Biochemist: The target is a DinB family protein from Bacillus, possibly a single domain of it.

Its sequence is: MNKDTVIQHYEHSIEWAKSLMEVTDEEWRRAIADGKWSTAEIIAHFVPWDEFILKARLKEFWNDRPLPQAPDVHKMNQQSAERARKEKKSETIGRFIAVRTELLQEMKKIEPSRWNEPFFIGRTKLTLLRYFQGLIEHDIHI

The starting minibinder, 63 residues long, is: MEKREVDSLTADQAEDLYDRHPEEFAELRRDLGEPFITFVLIEAYLQSLSDEEFEEFIREIEQ

This is the structural model for those sequences.
Amino acid sequence: MNKDTVIQHYEHSIEWAKSLMEVTDEEWRRAIADGKWSTAEIIAHFVPWDEFILKARLKEFWNDRPLPQAPDVHKMNQQSAERARKEKKSETIGRFIAVRTELLQEMKKIEPSRWNEPFFIGRTKLTLLRYFQGLIEHDIHI
Amino acid sequence: MEKREVDSLTADQAEDLYDRHPEEFAELRRDLGEPFITFVLIEAYLQSLSDEEFEEFIREIEQ
Repeated sequence: MNKDTVIQHYEHSIEWAKSLMEVTDEEWRRAIADGKWSTAEIIAHFVPWDEFILKARLKEFWNDRPLPQAPDVHKMNQQSAERARKEKKSETIGRFIAVRTELLQEMKKIEPSRWNEPFFIGRTKLTLLRYFQGLIEHDIHI
Repeated sequence: MEKREVDSLTADQAEDLYDRHPEEFAELRRDLGEPFITFVLIEAYLQSLSDEEFEEFIREIEQ
């Protein structure tokens, strides 16, 4: 795992999202399994989390100040799912692409050497590579 | 489990540990704030504990 592999994953996820324009609205809104989110809700939930990483964490990892507290997980996920149910497919996909593209551009600006530089979130010691490896593993399991 | 053994967890093992012991990972959830805490992040958290803290974690999950 290196910076280039992380960037390629994010680029691939954007292209995958574009391809979802071709699924029917019925498939877009159908739960992927009993008691699970629909594709719409899954795509939508990434947007506020990508935004949080972009706006609150990415530029602060190596600063001397404490990182911002994370949002309430249940509330954020519930709000994202509710919004997805009220939006058109194209609007949800558009928001995902816009935010993830901006996140990707900022990730590219971070020098390769910093991708191995340690930082802390609370007590947890990480690097950008480990942090994003964790996020990519989540994307794959969905 | 010994602290060194954390490095050998599989994704399935890490997920099972996390799901079965939600209280023992509350600090990780609070600090990372991720809806998708995964095996790499679970592993990083456990590796970041002191030896004493890790021993206490093991005692709690074995109850």

What does the site look like?

Structural biologist: The target's helices present hydrophobic Trp49, Tyr131 and Leu135 alongside charged Arg57, Arg130 and Glu137. Strands and a turn from Ile121 to Leu126, and a loop around Gln69, complete the site. Every structure and outcome here is computed, and none comes from measurement.

Biochemist: How does the binder fare with D31Y+E34G+F39R?

Structural biologist: It comes out ahead in the prediction and becomes the baseline. Tyr31 keeps the aspartate's backbone hydrogen bond to target Arg57 and also reaches target Pro68 and Gln69. Arg39 turns simple packing against target Glu137 into a salt bridge, while Gly34 gives up a hydrogen bond to target Tyr131. The gains probably outweigh that loss, though no change is isolated.

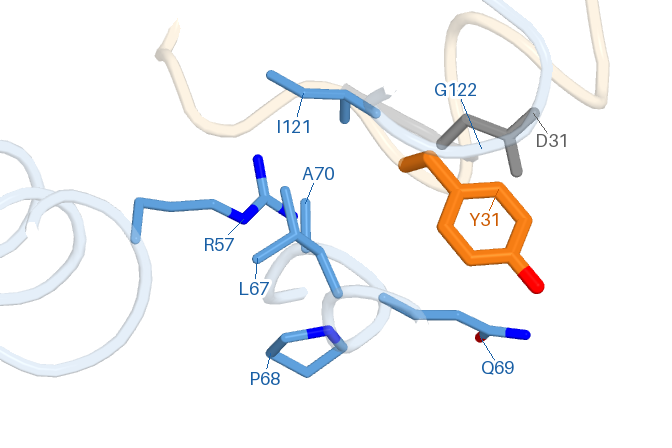
D31Y near target Pro68 and Gln69, with the old side chain gray, the new one orange and target residues blue. The close-ups each come from a single predicted structure, whose polar contacts are dashed; the text counts only contacts that most of the models share.

Biochemist: What about adding F36I+I37S+E43Q+A44D?

Structural biologist: The prediction puts that ahead, so all four carry forward. Ile36 packs against target Tyr131, Gly134 and Leu135, whereas phenylalanine met His138. Ser37 replaces an unengaged isoleucine and hydrogen bonds to target Gly134 and Glu137. The salt bridge to target Arg130 passes from position 43 to Asp44, with Gln43 supplying a hydrogen bond. This richer polar network may help.

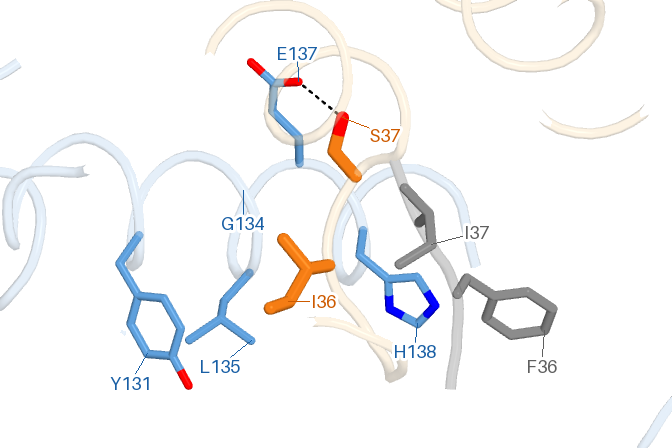
F36I+I37S near target Gly134 and Glu137, with the old binder overlaid on the new pose.

Biochemist: And I36V+S37D+R39V?

Structural biologist: That comes out far behind in the prediction. Target Glu137 loses both the serine's hydrogen bond and the arginine's salt bridge, and now faces Asp37, which plausibly repels it. The smaller Val36 retains only target Leu135.

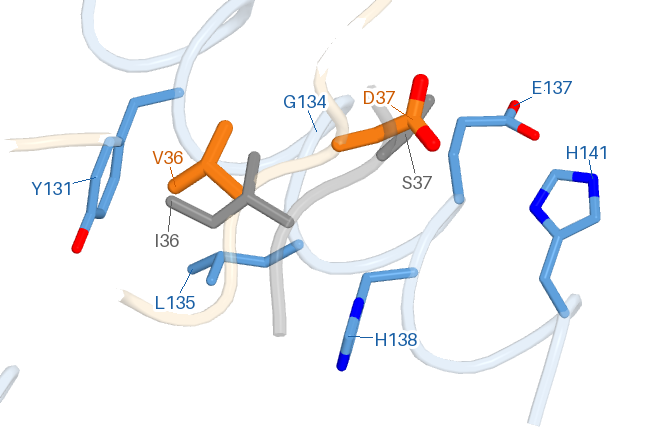
S37D+I36V beside target Leu135 and Glu137.

Biochemist: What happens with E24L+Y31D+R39K?

Structural biologist: It falls behind the baseline. Lys39 preserves the salt bridge, and Leu24 merely grazes target Arg123. Asp31, however, loses most of the tyrosine's packing, and binder Arg30 lets go of target Gln69 and Ala70. Detachment from that loop is a likely cost.

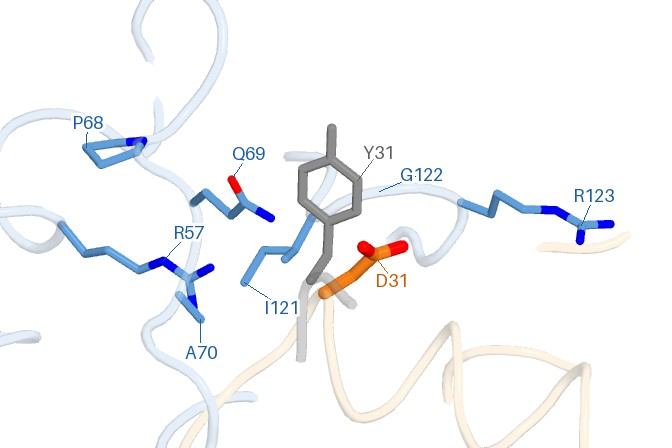
Y31D among target Pro68, Gln69 and Gly122.

Biochemist: Where does L28M+Y31I+S37T+R39Y land?

Structural biologist: Far behind in the prediction. It replaces the tyrosine on the target's loop and both polar partners of target Glu137, but the binder cannot be placed reliably, so its new contacts are unknown.

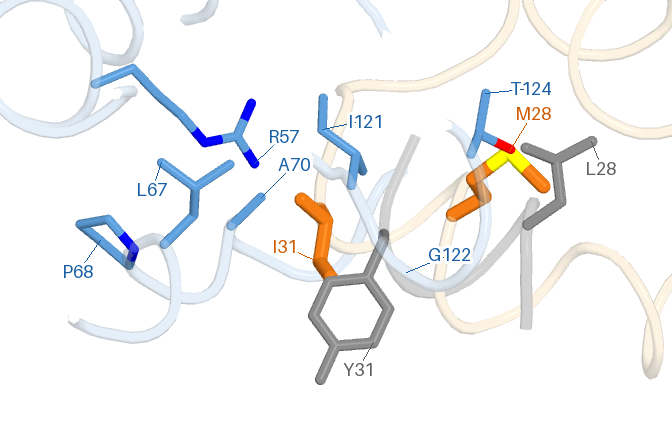
Y31I+L28M with target Pro68, Ile121 and Thr124.

Biochemist: How about L28N+R30A+Y45N?

Structural biologist: This design also comes out far behind. Both asparagines gain hydrogen bonds to target Thr124, and Ala30 keeps the arginine's loop contacts. Yet binder Leu32 loses its packing against target Thr124 and Leu126, as does binder Glu27 against Arg123. The new bonds may be poor compensation.

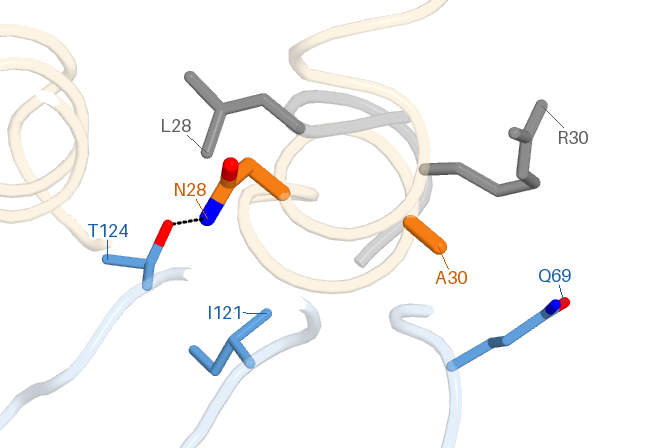
R30A+L28N near target Gln69 and Thr124.

Biochemist: What does G34D+P35N+D44E do?

Structural biologist: The prediction leaves it far behind. Glu44 still pairs with target Arg130, and the backbone of Asp34 bonds to target His138. Asn35 stays on target Trp49 but trades His138 for Leu135. The contacts don't clearly explain the drop; replacing flexible glycine and rigid proline may disturb the binder's loop.

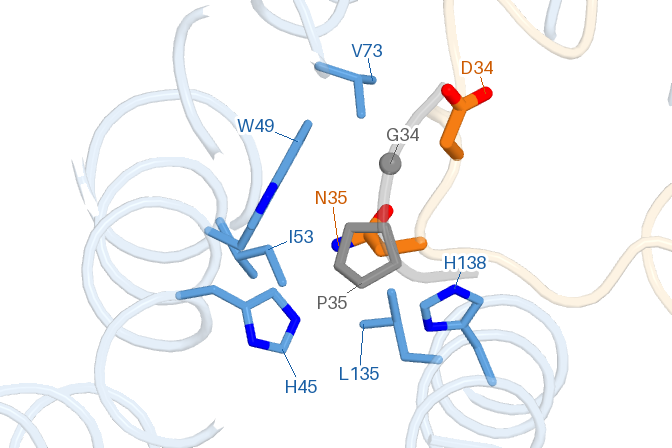
P35N+G34D near target Trp49, Val73 and His138.

Biochemist: And L28A+Y31D+R39K+D44V?

Structural biologist: It comes out behind. Ala28 and Lys39 behave much like their predecessors, but contact with the target's Gln69 loop is lost at binder positions 30 and 31. Val44 exchanges the salt bridge to target Arg130 for packing. Either loss could contribute.

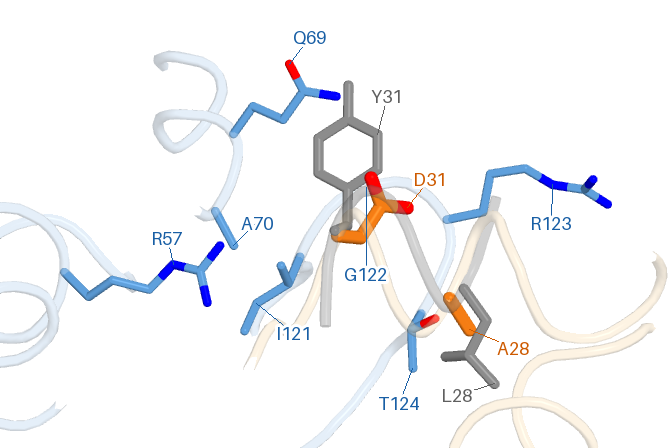
Y31D+L28A with target Gln69, Ile121 and Thr124.

Biochemist: What of Y31D+P35M+D44V?

Structural biologist: That one ends up far behind in the prediction. Met35 adds contact with target Phe46, but Asp31 keeps only its backbone bond, Val44 cannot form a salt bridge, and binder Leu32 leaves target Leu126 and Tyr131. One added contact apparently cannot offset losses across the site.

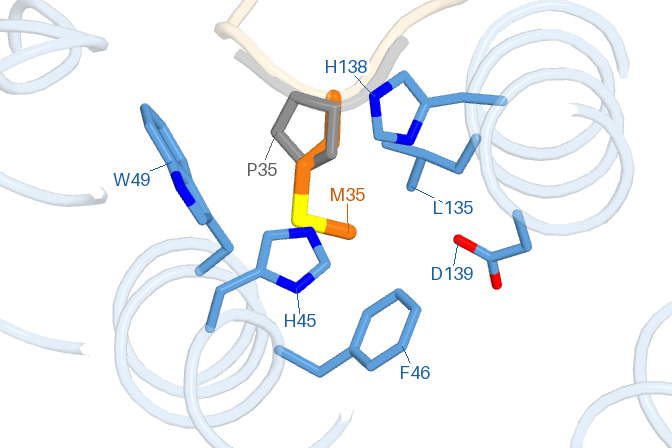
P35M beside target Phe46, Trp49 and His138.

Biochemist: How does E27Q+R39P+Q43M compare?

Structural biologist: It comes out far behind, with no dependable pose. Pro39 cannot form the salt bridge to target Glu137, and Met43 is a poor substitute for glutamine's hydrogen bonding to target Arg130. Proline might also distort its helix.

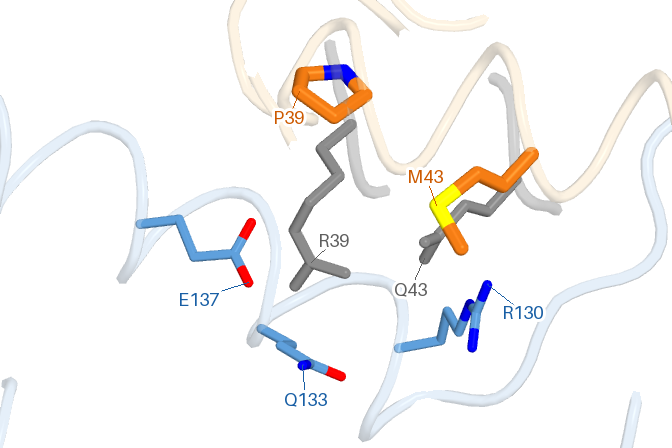
R39P+Q43M with target Arg130 and Glu137.

Biochemist: What about E24L+L28P+L32F?

Structural biologist: This comes out ahead in the prediction and is the new baseline. Leu24 makes no stable contact, and Pro28 only brushes target Thr124. Phe32 meets the same target residues as leucine did, Ile121, Thr124, Leu126 and Tyr131, but its larger ring may fill that patch better. Binder Pro35 gains packing against target Phe46 and Leu135 and a backbone bond to His138, while binder Ile36 loses some packing. The credit belongs to the set.

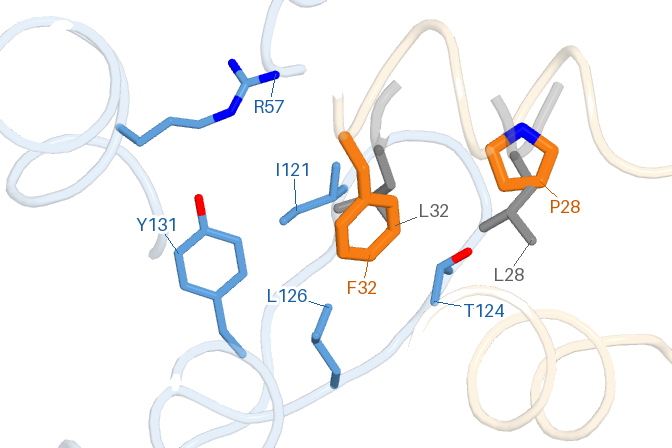
L32F+L28P near target Ile121, Leu126 and Tyr131.

Biochemist: From there, how does R30S+P35Q+I36A+E53N do?

Structural biologist: It drops far behind. Ser30 keeps the backbone bond to target Ala70, and Ala36 still touches Gly134. But Gln35 holds only target Trp49 from the proline's largely aromatic pocket, and Asn53 loses the salt bridge to target Arg123. Those look like the costly changes.

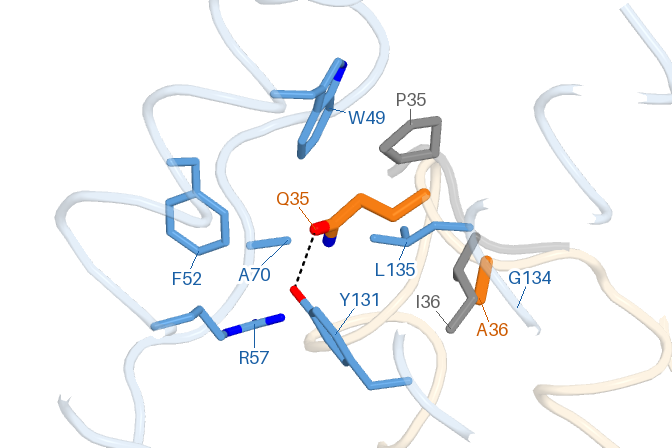
P35Q+I36A near target Trp49, Gly134 and Leu135.

Biochemist: And E27Y+Q43E+D44E?

Structural biologist: The prediction places it far behind, without settling on a pose. Tyr27 removes a charge that paired with target Arg123. Adjacent glutamates might fit target Arg130 less well than glutamine and aspartate, but that is conjecture.

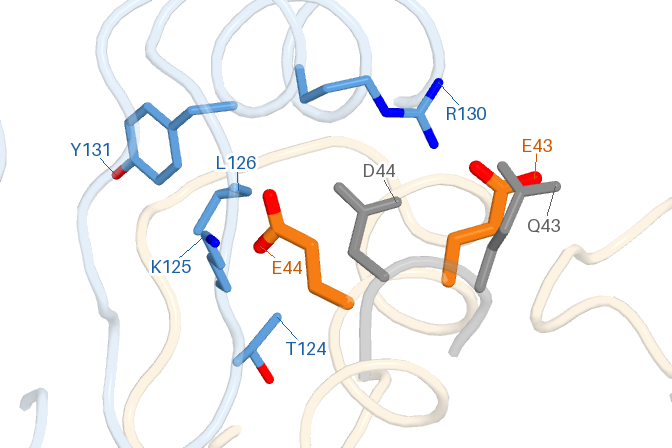
D44E+Q43E overlaid on the baseline pose near target Leu126 and Arg130.

Biochemist: What comes of Y31D+G34S+S37G?

Structural biologist: It comes out far behind too. The ring that lay against target Pro68 and Gln69 is gone, as is the serine that bonded to target Glu137. The binder's placement is too uncertain to say what Ser34 does.

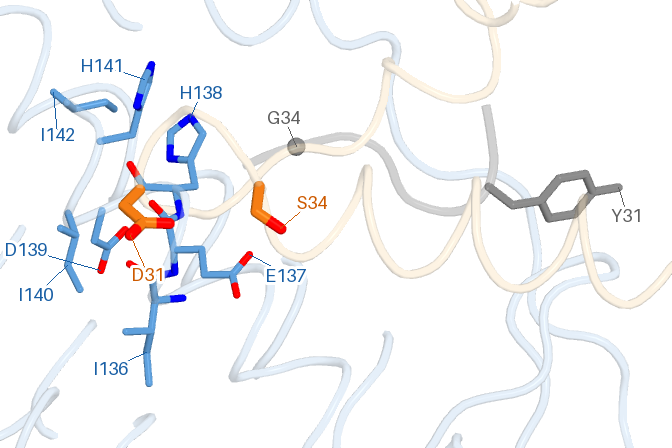
Y31D+G34S overlaid on the baseline pose, with target Glu137 and His138.

Biochemist: And Y31D+G34E+S37G+D44V?

Structural biologist: That is about level in the prediction, so the baseline stays. Asp31 loses the target's Gln69 loop, Gly37 loses target Glu137, and Val44 swaps its salt bridge for packing. However, where glycine made little contact, Glu34 lies against target Trp49, Phe52, Ile53 and Leu135, forms a salt bridge with target Arg57 and hydrogen bonds to Tyr131. A long side chain with a charged tip suits that mixed pocket and may offset the losses.

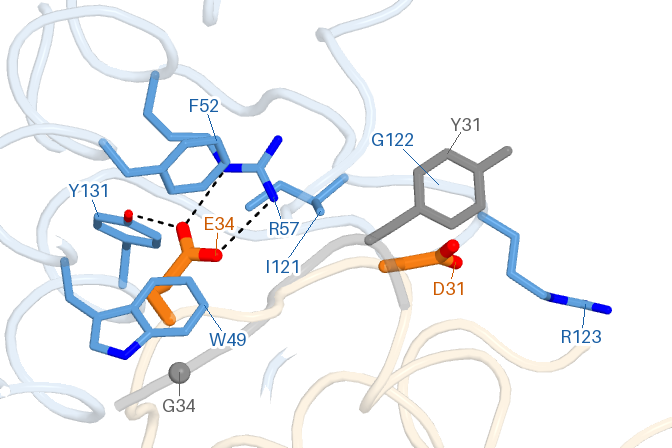
Y31D+G34E among target Trp49, Arg57 and Tyr131.

Biochemist: How about Y31D+G34E+S37I+R39F?

Structural biologist: It lands far behind, with no trustworthy pose, so Glu34 is no guarantee. Besides the loss of Tyr31, both polar partners of target Glu137 become hydrophobic, which would leave that charge poorly matched.

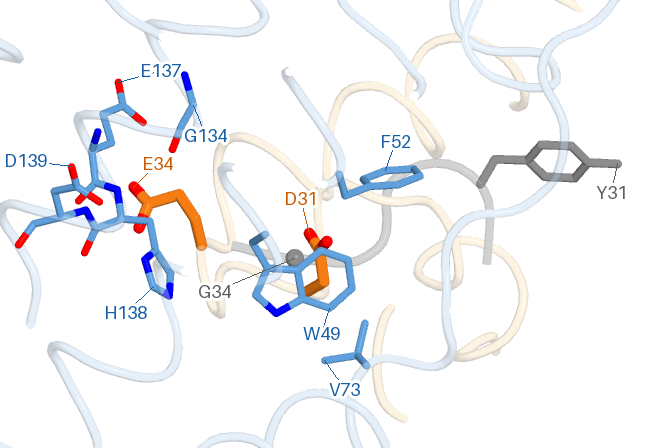
Y31D+G34E overlaid on the baseline pose, with target Trp49, Phe52 and Glu137.

Biochemist: Where does Y31D+F32L+G34D stand?

Structural biologist: Far behind in the prediction. Both rings that rested on target Ile121 are removed, and Asp34 may be too short to do what glutamate can. No reliable pose is available to confirm that.

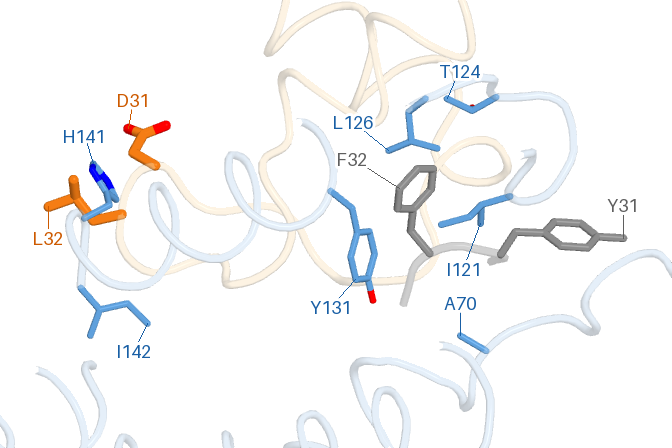
F32L+Y31D overlaid on the baseline pose, with target Ile121, Leu126 and Tyr131.

Biochemist: What does F32Y+I36L+Y45R give?

Structural biologist: A design that comes out far behind, its pose unresolved. Tyr32 would bring a hydroxyl into a mostly hydrophobic patch, Leu36 would alter the shape against target Gly134, and Arg45 would put positive charge near target Arg123. Any of these might hurt.

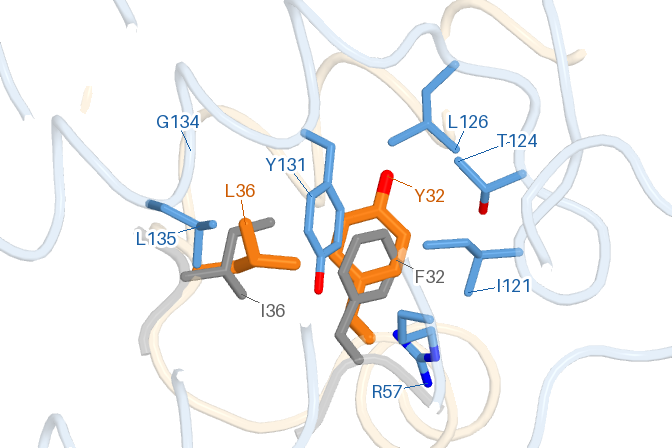
F32Y+I36L with target Leu126, Tyr131 and Gly134.

Biochemist: And R30M+I36R+R39F?

Structural biologist: The prediction has it far behind. Phe39 cannot pair with the charge of target Glu137, and Arg36 puts a long, charged side chain where isoleucine sat against target Gly134. With the pose uncertain, these are only possible causes.

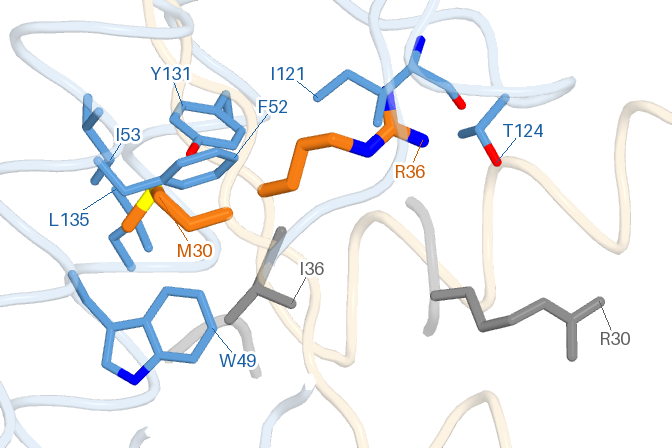
R30M+I36R overlaid on the baseline pose, with target Trp49, Tyr131 and Leu135.

Biochemist: Which design is best overall?

Structural biologist: The one carrying E24L+L28P+D31Y+L32F+E34G+F36I+I37S+F39R+E43Q+A44D. It comes out far ahead of the start in the prediction, with a confidently modelled interface.

Its sequence is: MEKREVDSLTADQAEDLYDRHPELFAEPRRYFGGPISTRVLIQDYLQSLSDEEFEEFIREIEQ

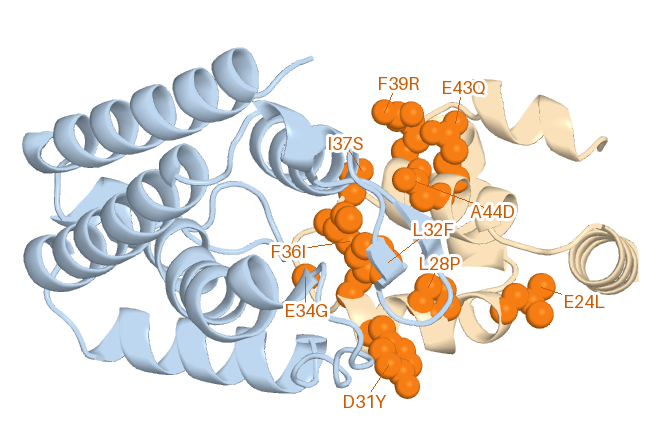
The whole final complex, with the target pale blue, the binder pale orange and side chains that differ from the start as orange spheres.

Biochemist: So what does this target want from a binder?

Structural biologist: The predictions favor hydrophobic packing bordered by matched charges. For packing, they favor Tyr31 against the target's Gln69 loop, Phe32 on target Ile121, Leu126 and Tyr131, and Pro35 against target Phe46, Trp49 and His138. Around these, they favor Ser37 and Arg39 for target Glu137, Gln43 and Asp44 for target Arg130, and Glu27 and Glu53 for target Arg123. Glycine works at binder position 34, although a design with Glu34 stays level even without Tyr31, Ser37 and Asp44.

They disfavor replacing Pro35, removing the positive charge at position 39, or giving up Tyr31 without gaining contacts elsewhere. Because the changes always come in groups, each preference for a single position remains an inference.